The target is a RusA family crossover junction endodeoxyribonuclease from Abiotrophia defectiva: MTAGAVTIMGPCIPKGRPRLSYYGRVFTPDRTKKYETLVAETVRPYVKEPLTGGLALTIEVIKAPPVSWSKKRRREAQELGLFNAKRPDLDNYTKSILDGLNGVLYKDDAQVSKITVSKRYGAFDCVIVSWEEVAHAG

The starting design is a 70-residue minibinder: QLTFTERLAKIFREGIGAFDGESFEALAELIREAGKMDRETALKLLRQNLPPLQAEQLYESAKKMYKAEQ

The two are predicted to dock like this:
């Protein structure tokens, strides 16, 4: 069973035209491209060449709670791993991660047969990406 | 007994960024320590084990966490 994982530091930058958020900004295409580069560079040391088989991915988006929340509320959200399921973010987060992995973890995102995506609060902004090869030539 | 850079290397080499709860808590502690450092000192240490962009993002996250915990 071939598997791996990385932690991509910093806030996940969603694909497309994100709204103002507690990250505070209207995003530009350059921010998306910079994030995809960060994803690629984070993964590259662990993958000599793109994988060729089918893949199952797990993507965990971790966000620090808003600083405007009370310390009690922030600690509770972090400890319980809570996140309000506010739209539209998961699919756009998924797109930016997949685009950043393209040509690095795999040659073509068509190789990805299963994606599990979640988001939760935690102590700092990051994204944990795990992968597992689904089939091996015998 | 391990230094900052030794702990960082252990997390990213042995853990594979592998993120059982112990590895995540160890990383959170390193991030808290980095947030107490000035930028030049922190990046010098972080870049011993991390690519430049990831080191920069880790330090930015560390500063945000430090400010939020003040």

The site spans strands, loops and a helix of the target. Binder helix 2 gathers Phe24, Leu27, Ala28 and Ile31 around target Phe124. Helix 4 sets Leu53, Gln54, Gln57 and Leu58 against target Met9, Gly10, Thr37, Leu38 and Thr42, and Met65 against Ala123 and Phe124. Binder Phe12 makes a backbone hydrogen bond with target Tyr46, and loop residue Phe19 rests on target Thr7 and Ile128.

All structures and outcomes here are computed predictions, untested by experiment. Each trial alters the working design, the best binder so far, and is compared with it.

## Trial 1: position 61

The S61H variant is predicted to lose much of its affinity. Ser61, in helix 4, only grazes target Met9, Gly10, Phe124 and Asp125, and with histidine no reliable complex emerges. The space may be too narrow for a ring, and serine stays.

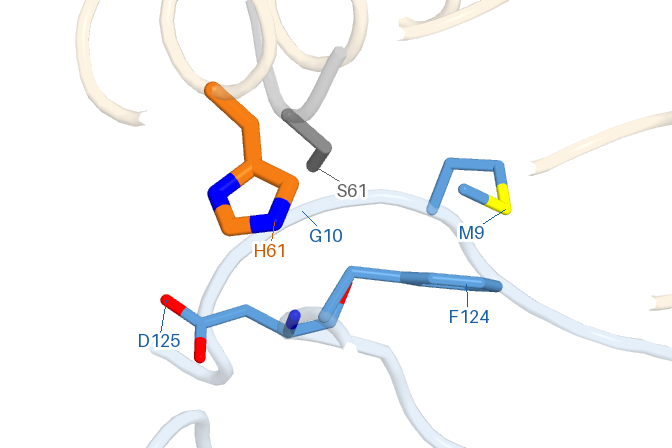
S61H beside target Met9, Gly10, Phe124 and Asp125, with the old side chain gray, the new one orange and the target's residues blue. Only one of the repeated predictions is pictured each time, with dashes for its possible hydrogen bonds; only those that persist from model to model count as bonds in the text.

## Trial 2: positions 27 and 65

The computed binding call for L27S/M65F is a large loss. Leu27 and Met65 both lie against target Phe124, and the variant has no dependable placement. Serine removes nonpolar surface while phenylalanine adds rigid bulk, so either could be responsible. Neither is kept.

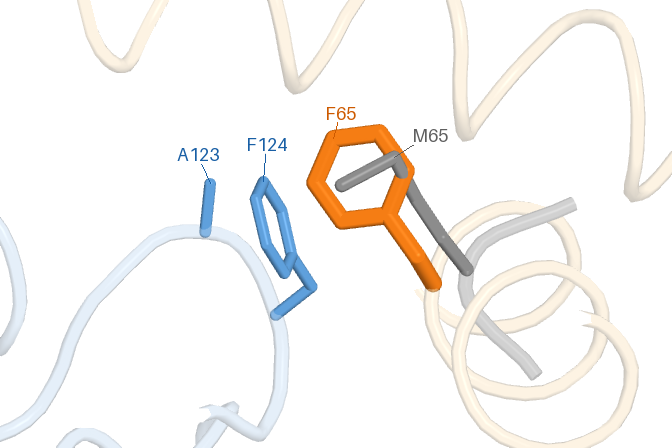
M65F with target Ala123 and Phe124.

## Trial 3: positions 17 and 54

If we introduce G17T/Q54N, we expect tighter binding. Loop residue Thr17, like the glycine before it, only brushes the target near Ala5. Gln54 rested on target Thr42, whereas the shorter Asn54 hydrogen-bonds to Thr42 and the Met9 backbone, with a further backbone hydrogen bond involving Glu41. Binder Leu53 also gains contact with Glu41. These bonds offer a plausible explanation, but neither replacement is tested alone. Both enter the working design.

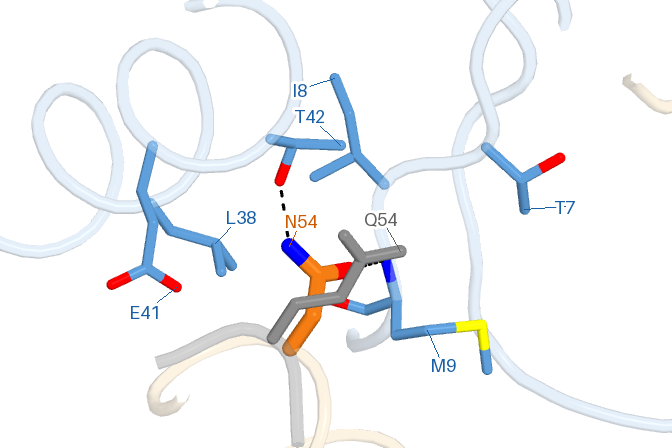
Q54N among target Thr7, Ile8, Met9, Leu38, Glu41 and Thr42.

## Trial 4: position 19

Predicted affinity after F19Y stands about level with that of the working design. Phe19 now lies against target Ile62 and Arg120. Tyrosine gives up Ile62 but hydrogen-bonds to Arg120, an exchange that apparently brings no net benefit. It is not adopted.

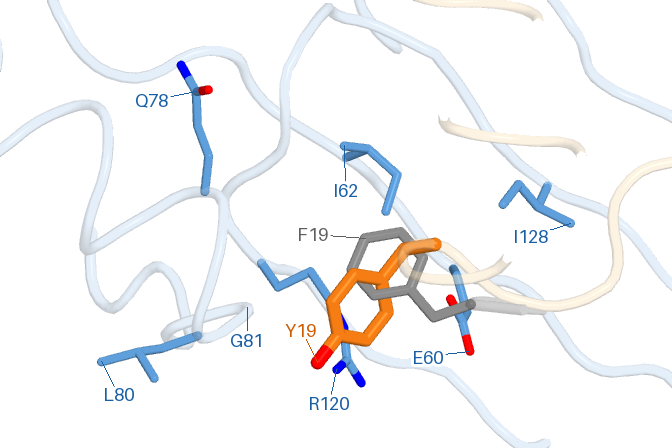
F19Y near target Glu60, Ile62, Arg120 and Ile128.

## Trial 5: position 31

The I31E variant is expected to suffer a large drop in affinity. Ile31 helps cover target Phe124, and with glutamate the binder cannot be placed with confidence. Burying a carboxylate against an aromatic ring is probably costly, and isoleucine remains.

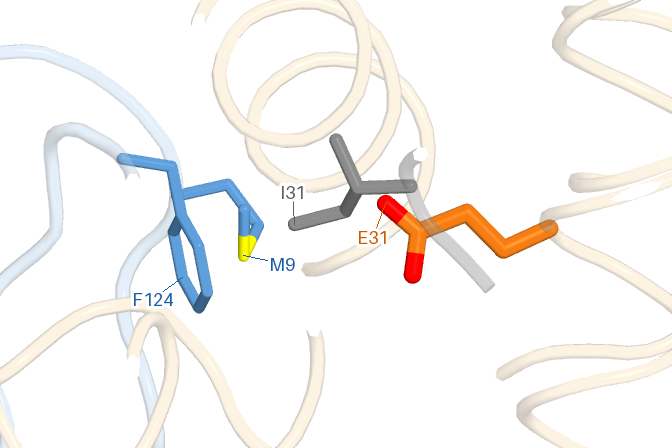
I31E laid onto the earlier design's pose, with target Met9 and Phe124.

## Trial 6: positions 24 and 58

For F24E/L58F, the predicted binding call is a heavy loss. Phe24 sits against target Ile62 and Phe124, and Leu58 against Met9. The variant finds no convincing arrangement, whether from charge entering a nonpolar patch, crowding at Met9, or both. The pair is discarded.

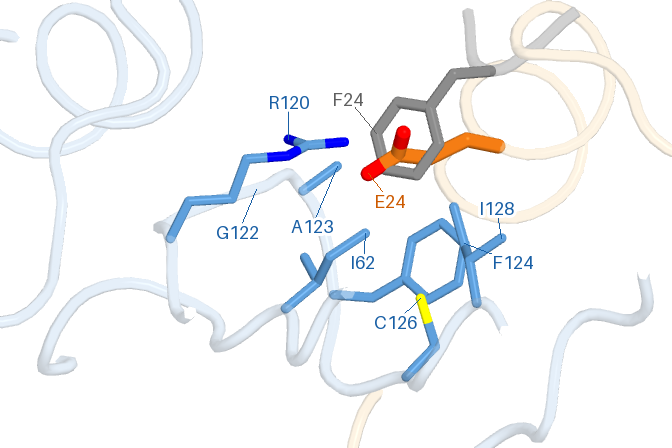
F24E near target Ile62, Arg120, Phe124, Cys126 and Ile128.

## Trial 7: position 57

If we introduce Q57L, the prediction is looser binding. Leucine meets target Met9, Gly10 and Leu38 just as glutamine does, but binder Phe12 loses Met9, and binder Leu53 loses Thr37 and Glu41. The polar amide may help seat helix 4 in a way leucine cannot. Gln57 is retained.

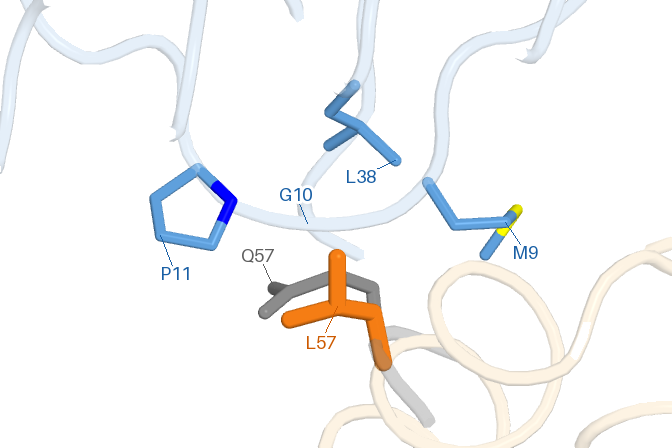
Q57L against target Met9, Gly10, Pro11 and Leu38.

## Trial 8: position 69

Modelled affinity after E69H stands far below that of the working design. Glu69, at the end of helix 4, has only a glancing contact with target Lys71, yet the variant yields no trustworthy complex. Lost charge attraction could contribute, but so faint a contact does not explain the size of the effect. Glutamate stays.

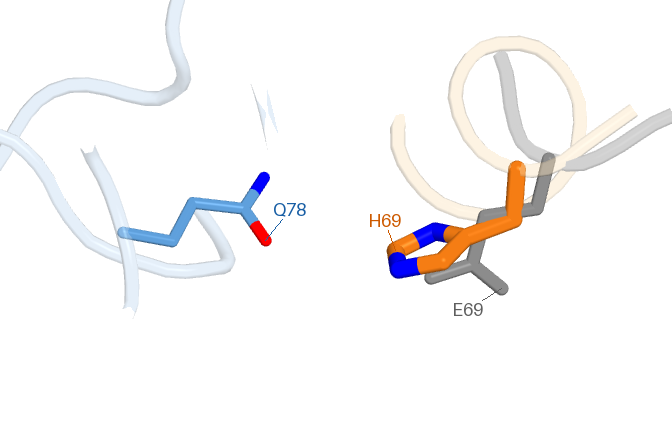
E69H laid onto the earlier design's pose, near target Gln78.

## Trial 9: position 27

The L27R variant is predicted to lose affinity. Arginine hydrogen-bonds to target Thr7 but abandons the contact Leu27 makes with Phe124. The new bond seems a poor return for that nonpolar packing, and the replacement is dropped.

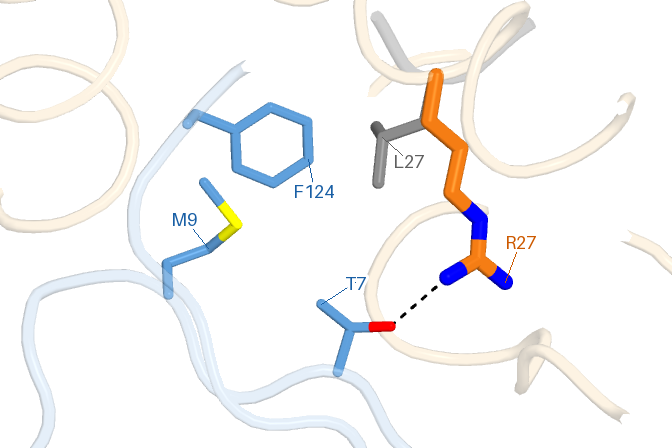
L27R with target Thr7, Met9 and Phe124.

## Trial 10: positions 19 and 53

The computed binding call for F19V/L53F is essentially no change. Val19 retains only faint contacts, while Phe53 trades target Thr37 for Thr42, keeping Leu38 and Glu41. The binder shifts, bringing its Pro51 onto target Pro45 and Tyr46, while its Phe12 leaves Met9 and Tyr46. Gains and losses may cancel, and the working design stands.

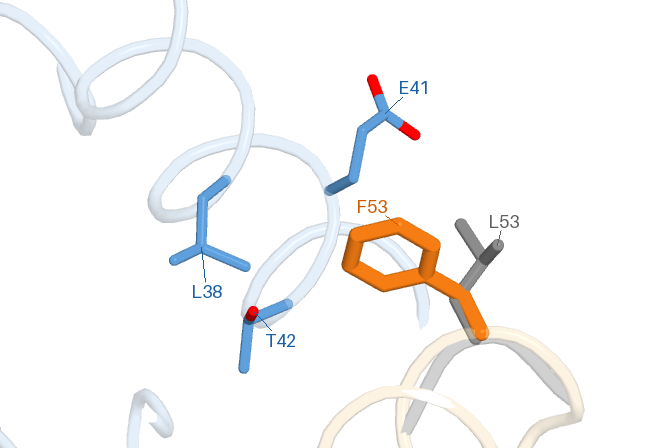
L53F with target Leu38, Glu41 and Thr42, the old binder laid onto the new pose.

## Trial 11: position 27

If we introduce L27Y, we expect much looser binding. With tyrosine replacing the leucine against target Phe124, no well-defined complex is predicted. Together with the arginine result, this suggests that the position suits a compact, nonpolar side chain. Leu27 remains.

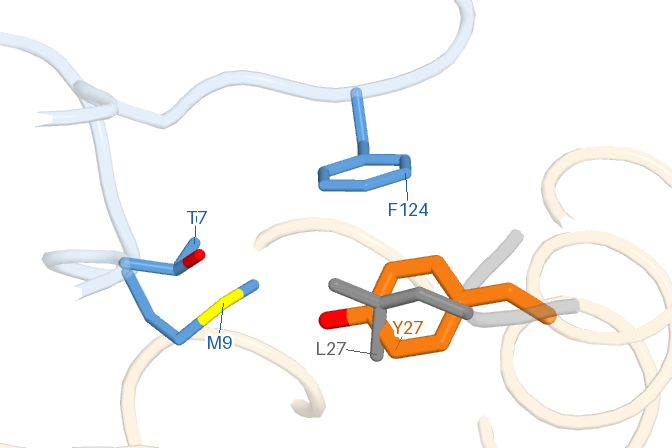
L27Y laid onto the earlier design's pose, with target Thr7, Met9 and Phe124.

## Trial 12: position 18

Expected affinity after A18L falls well below that of the working design. Ala18 has no persistent target contact, yet leucine leaves the binder's placement uncertain. The contacts give no explanation, though extra bulk might disturb the loop. Alanine is kept.

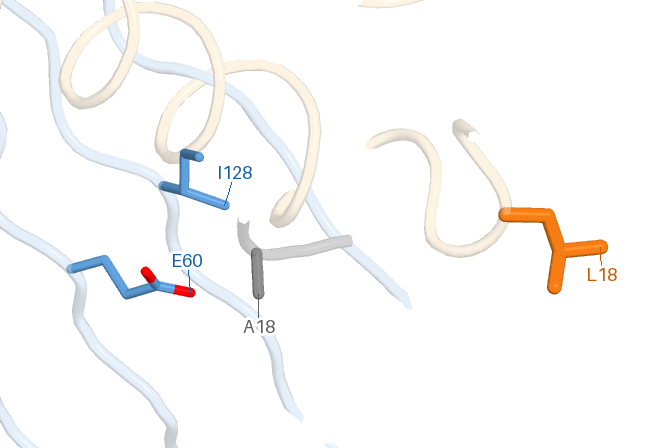
A18L laid onto the earlier design's pose, near target Glu60 and Ile128.

## Trial 13: position 51

The P51F variant is predicted to lose affinity sharply. Pro51, in the loop before helix 4, rests on target Glu41, and with phenylalanine no credible binding mode appears. A large ring may not fit beside this target helix, and it is not carried forward.

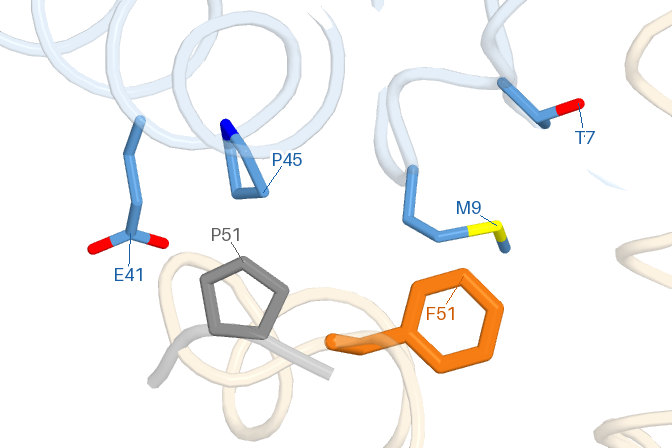
P51F laid onto the earlier design's pose, with target Thr7, Met9, Glu41 and Pro45.

## Trial 14: position 19

The predicted binding call for F19N is a gain. Asparagine gives up the contacts of Phe19 with target Ile62 and Arg120 and forms no lasting ones of its own. The ring is evidently dispensable, as the valine variant suggested. The contacts do not explain the gain, although a small polar residue may suit the loop. Asn19 joins the working design.

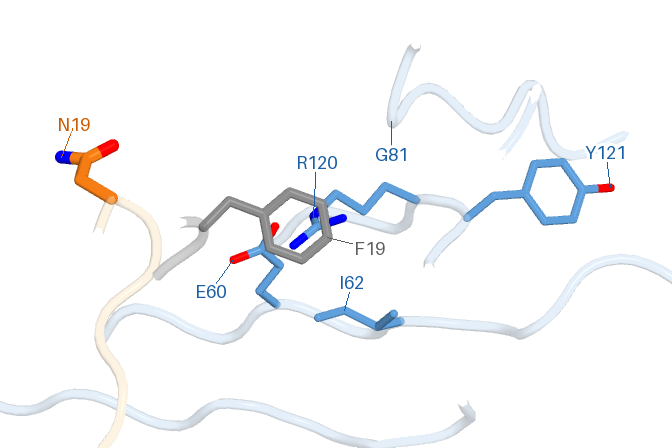
F19N near target Glu60, Ile62, Arg120 and Tyr121.

## Trial 15: positions 12 and 68

If we introduce F12L/A68E, the modelled result is looser binding. Leu12 loses the packing on target Met9 and the backbone hydrogen bond with Tyr46. Glu68 meets target Val67, where alanine skimmed Lys71 and Arg74. Binder Ile31 gains Met9, but binder Pro51 and Leu53 part from Glu41. The two effects cannot be separated, and neither replacement is kept.

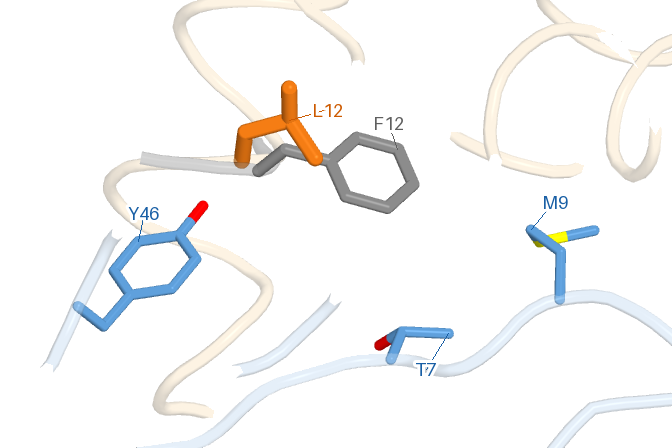
F12L with target Thr7, Met9 and Tyr46.

## Trial 16: position 17

Computed affinity after T17I stands far below that of the working design. Thr17 lightly touches target Ala5, Ile128 and Ser130, whereas isoleucine presses on Thr7. Binder Asn54 meanwhile loses both its packing and its backbone hydrogen bond at Met9, though it bonds to Thr42. The larger side chain may push the binder off this strand. Threonine stays.

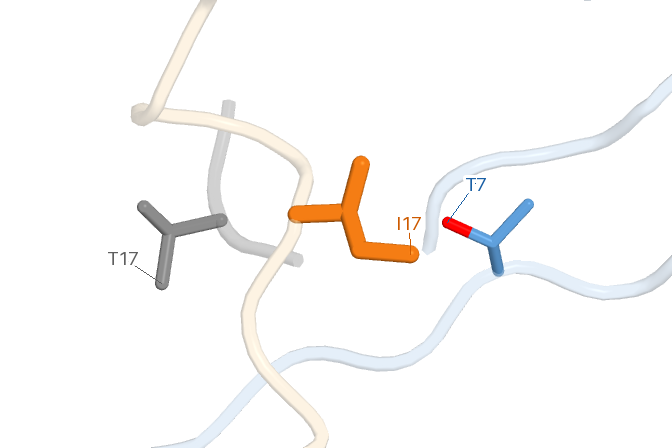
T17I with target Thr7, the old binder laid onto the new pose.

## Trial 17: position 51

The P51D variant is expected to gain affinity. Aspartate only brushes target Glu41 and Thr42, where proline rested on Glu41. Binder Leu53 loses a backbone hydrogen bond with Glu41, while the Asn54 bond to Thr42, which comes and goes between designs, returns. Aspartate often stabilizes the start of a helix and may do so here, whereas phenylalanine is poorly suited to that role. It is adopted.

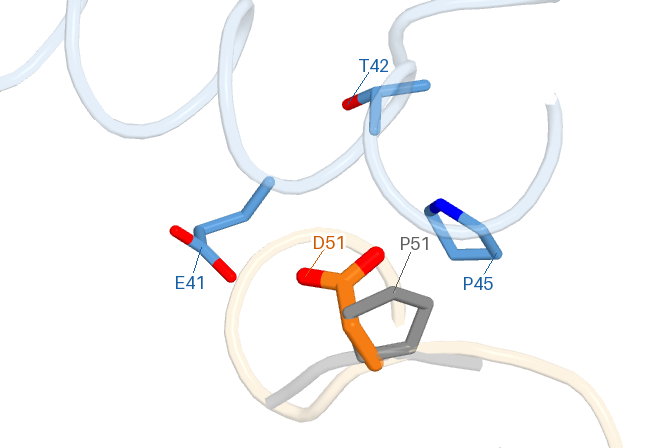
P51D beside target Glu41, Thr42 and Pro45.

## The final design and its site

The best design carries G17T/F19N/P51D/Q54N and is predicted to bind far better than the start, with a confidently modelled interface: QLTFTERLAKIFREGITANDGESFEALAELIREAGKMDRETALKLLRQNLDPLNAEQLYESAKKMYKAEQ

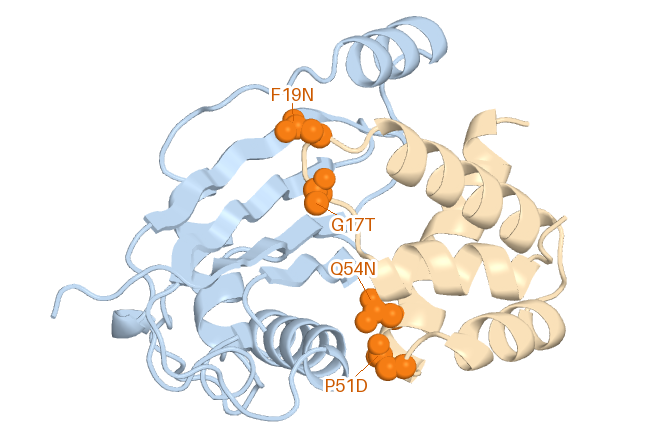
The whole final complex, with the target pale blue, the binder pale orange and the side chains that differ from the start as orange spheres.

The predictions favor nonpolar cover for target Phe124, supplied by binder Phe24, Leu27, Ala28, Ile31 and Met65. Charge at 27 or 31 and tyrosine at 27 are disfavored, while the evidence at 24 and 65 comes only from paired replacements.

Target Met9 is the second focus, surrounded by binder Phe12, Asn54, Gln57 and Leu58, with Leu53 resting on the nearby target helix. Here the predictions favor packing combined with polar amides: glutamine over leucine at 57, and an Asn54 that bridges the Met9 backbone and Thr42, though it arrived together with Thr17.

Around these contacts, the favored binder residues are small or polar: Thr17, Ala18, Asn19, Asp51 and Ser61, with Glu69 retained. Added bulk at 17, 18, 51 or 61 is best avoided, and a new contact brings no predicted benefit when it comes at the expense of those at target Met9 or Phe124.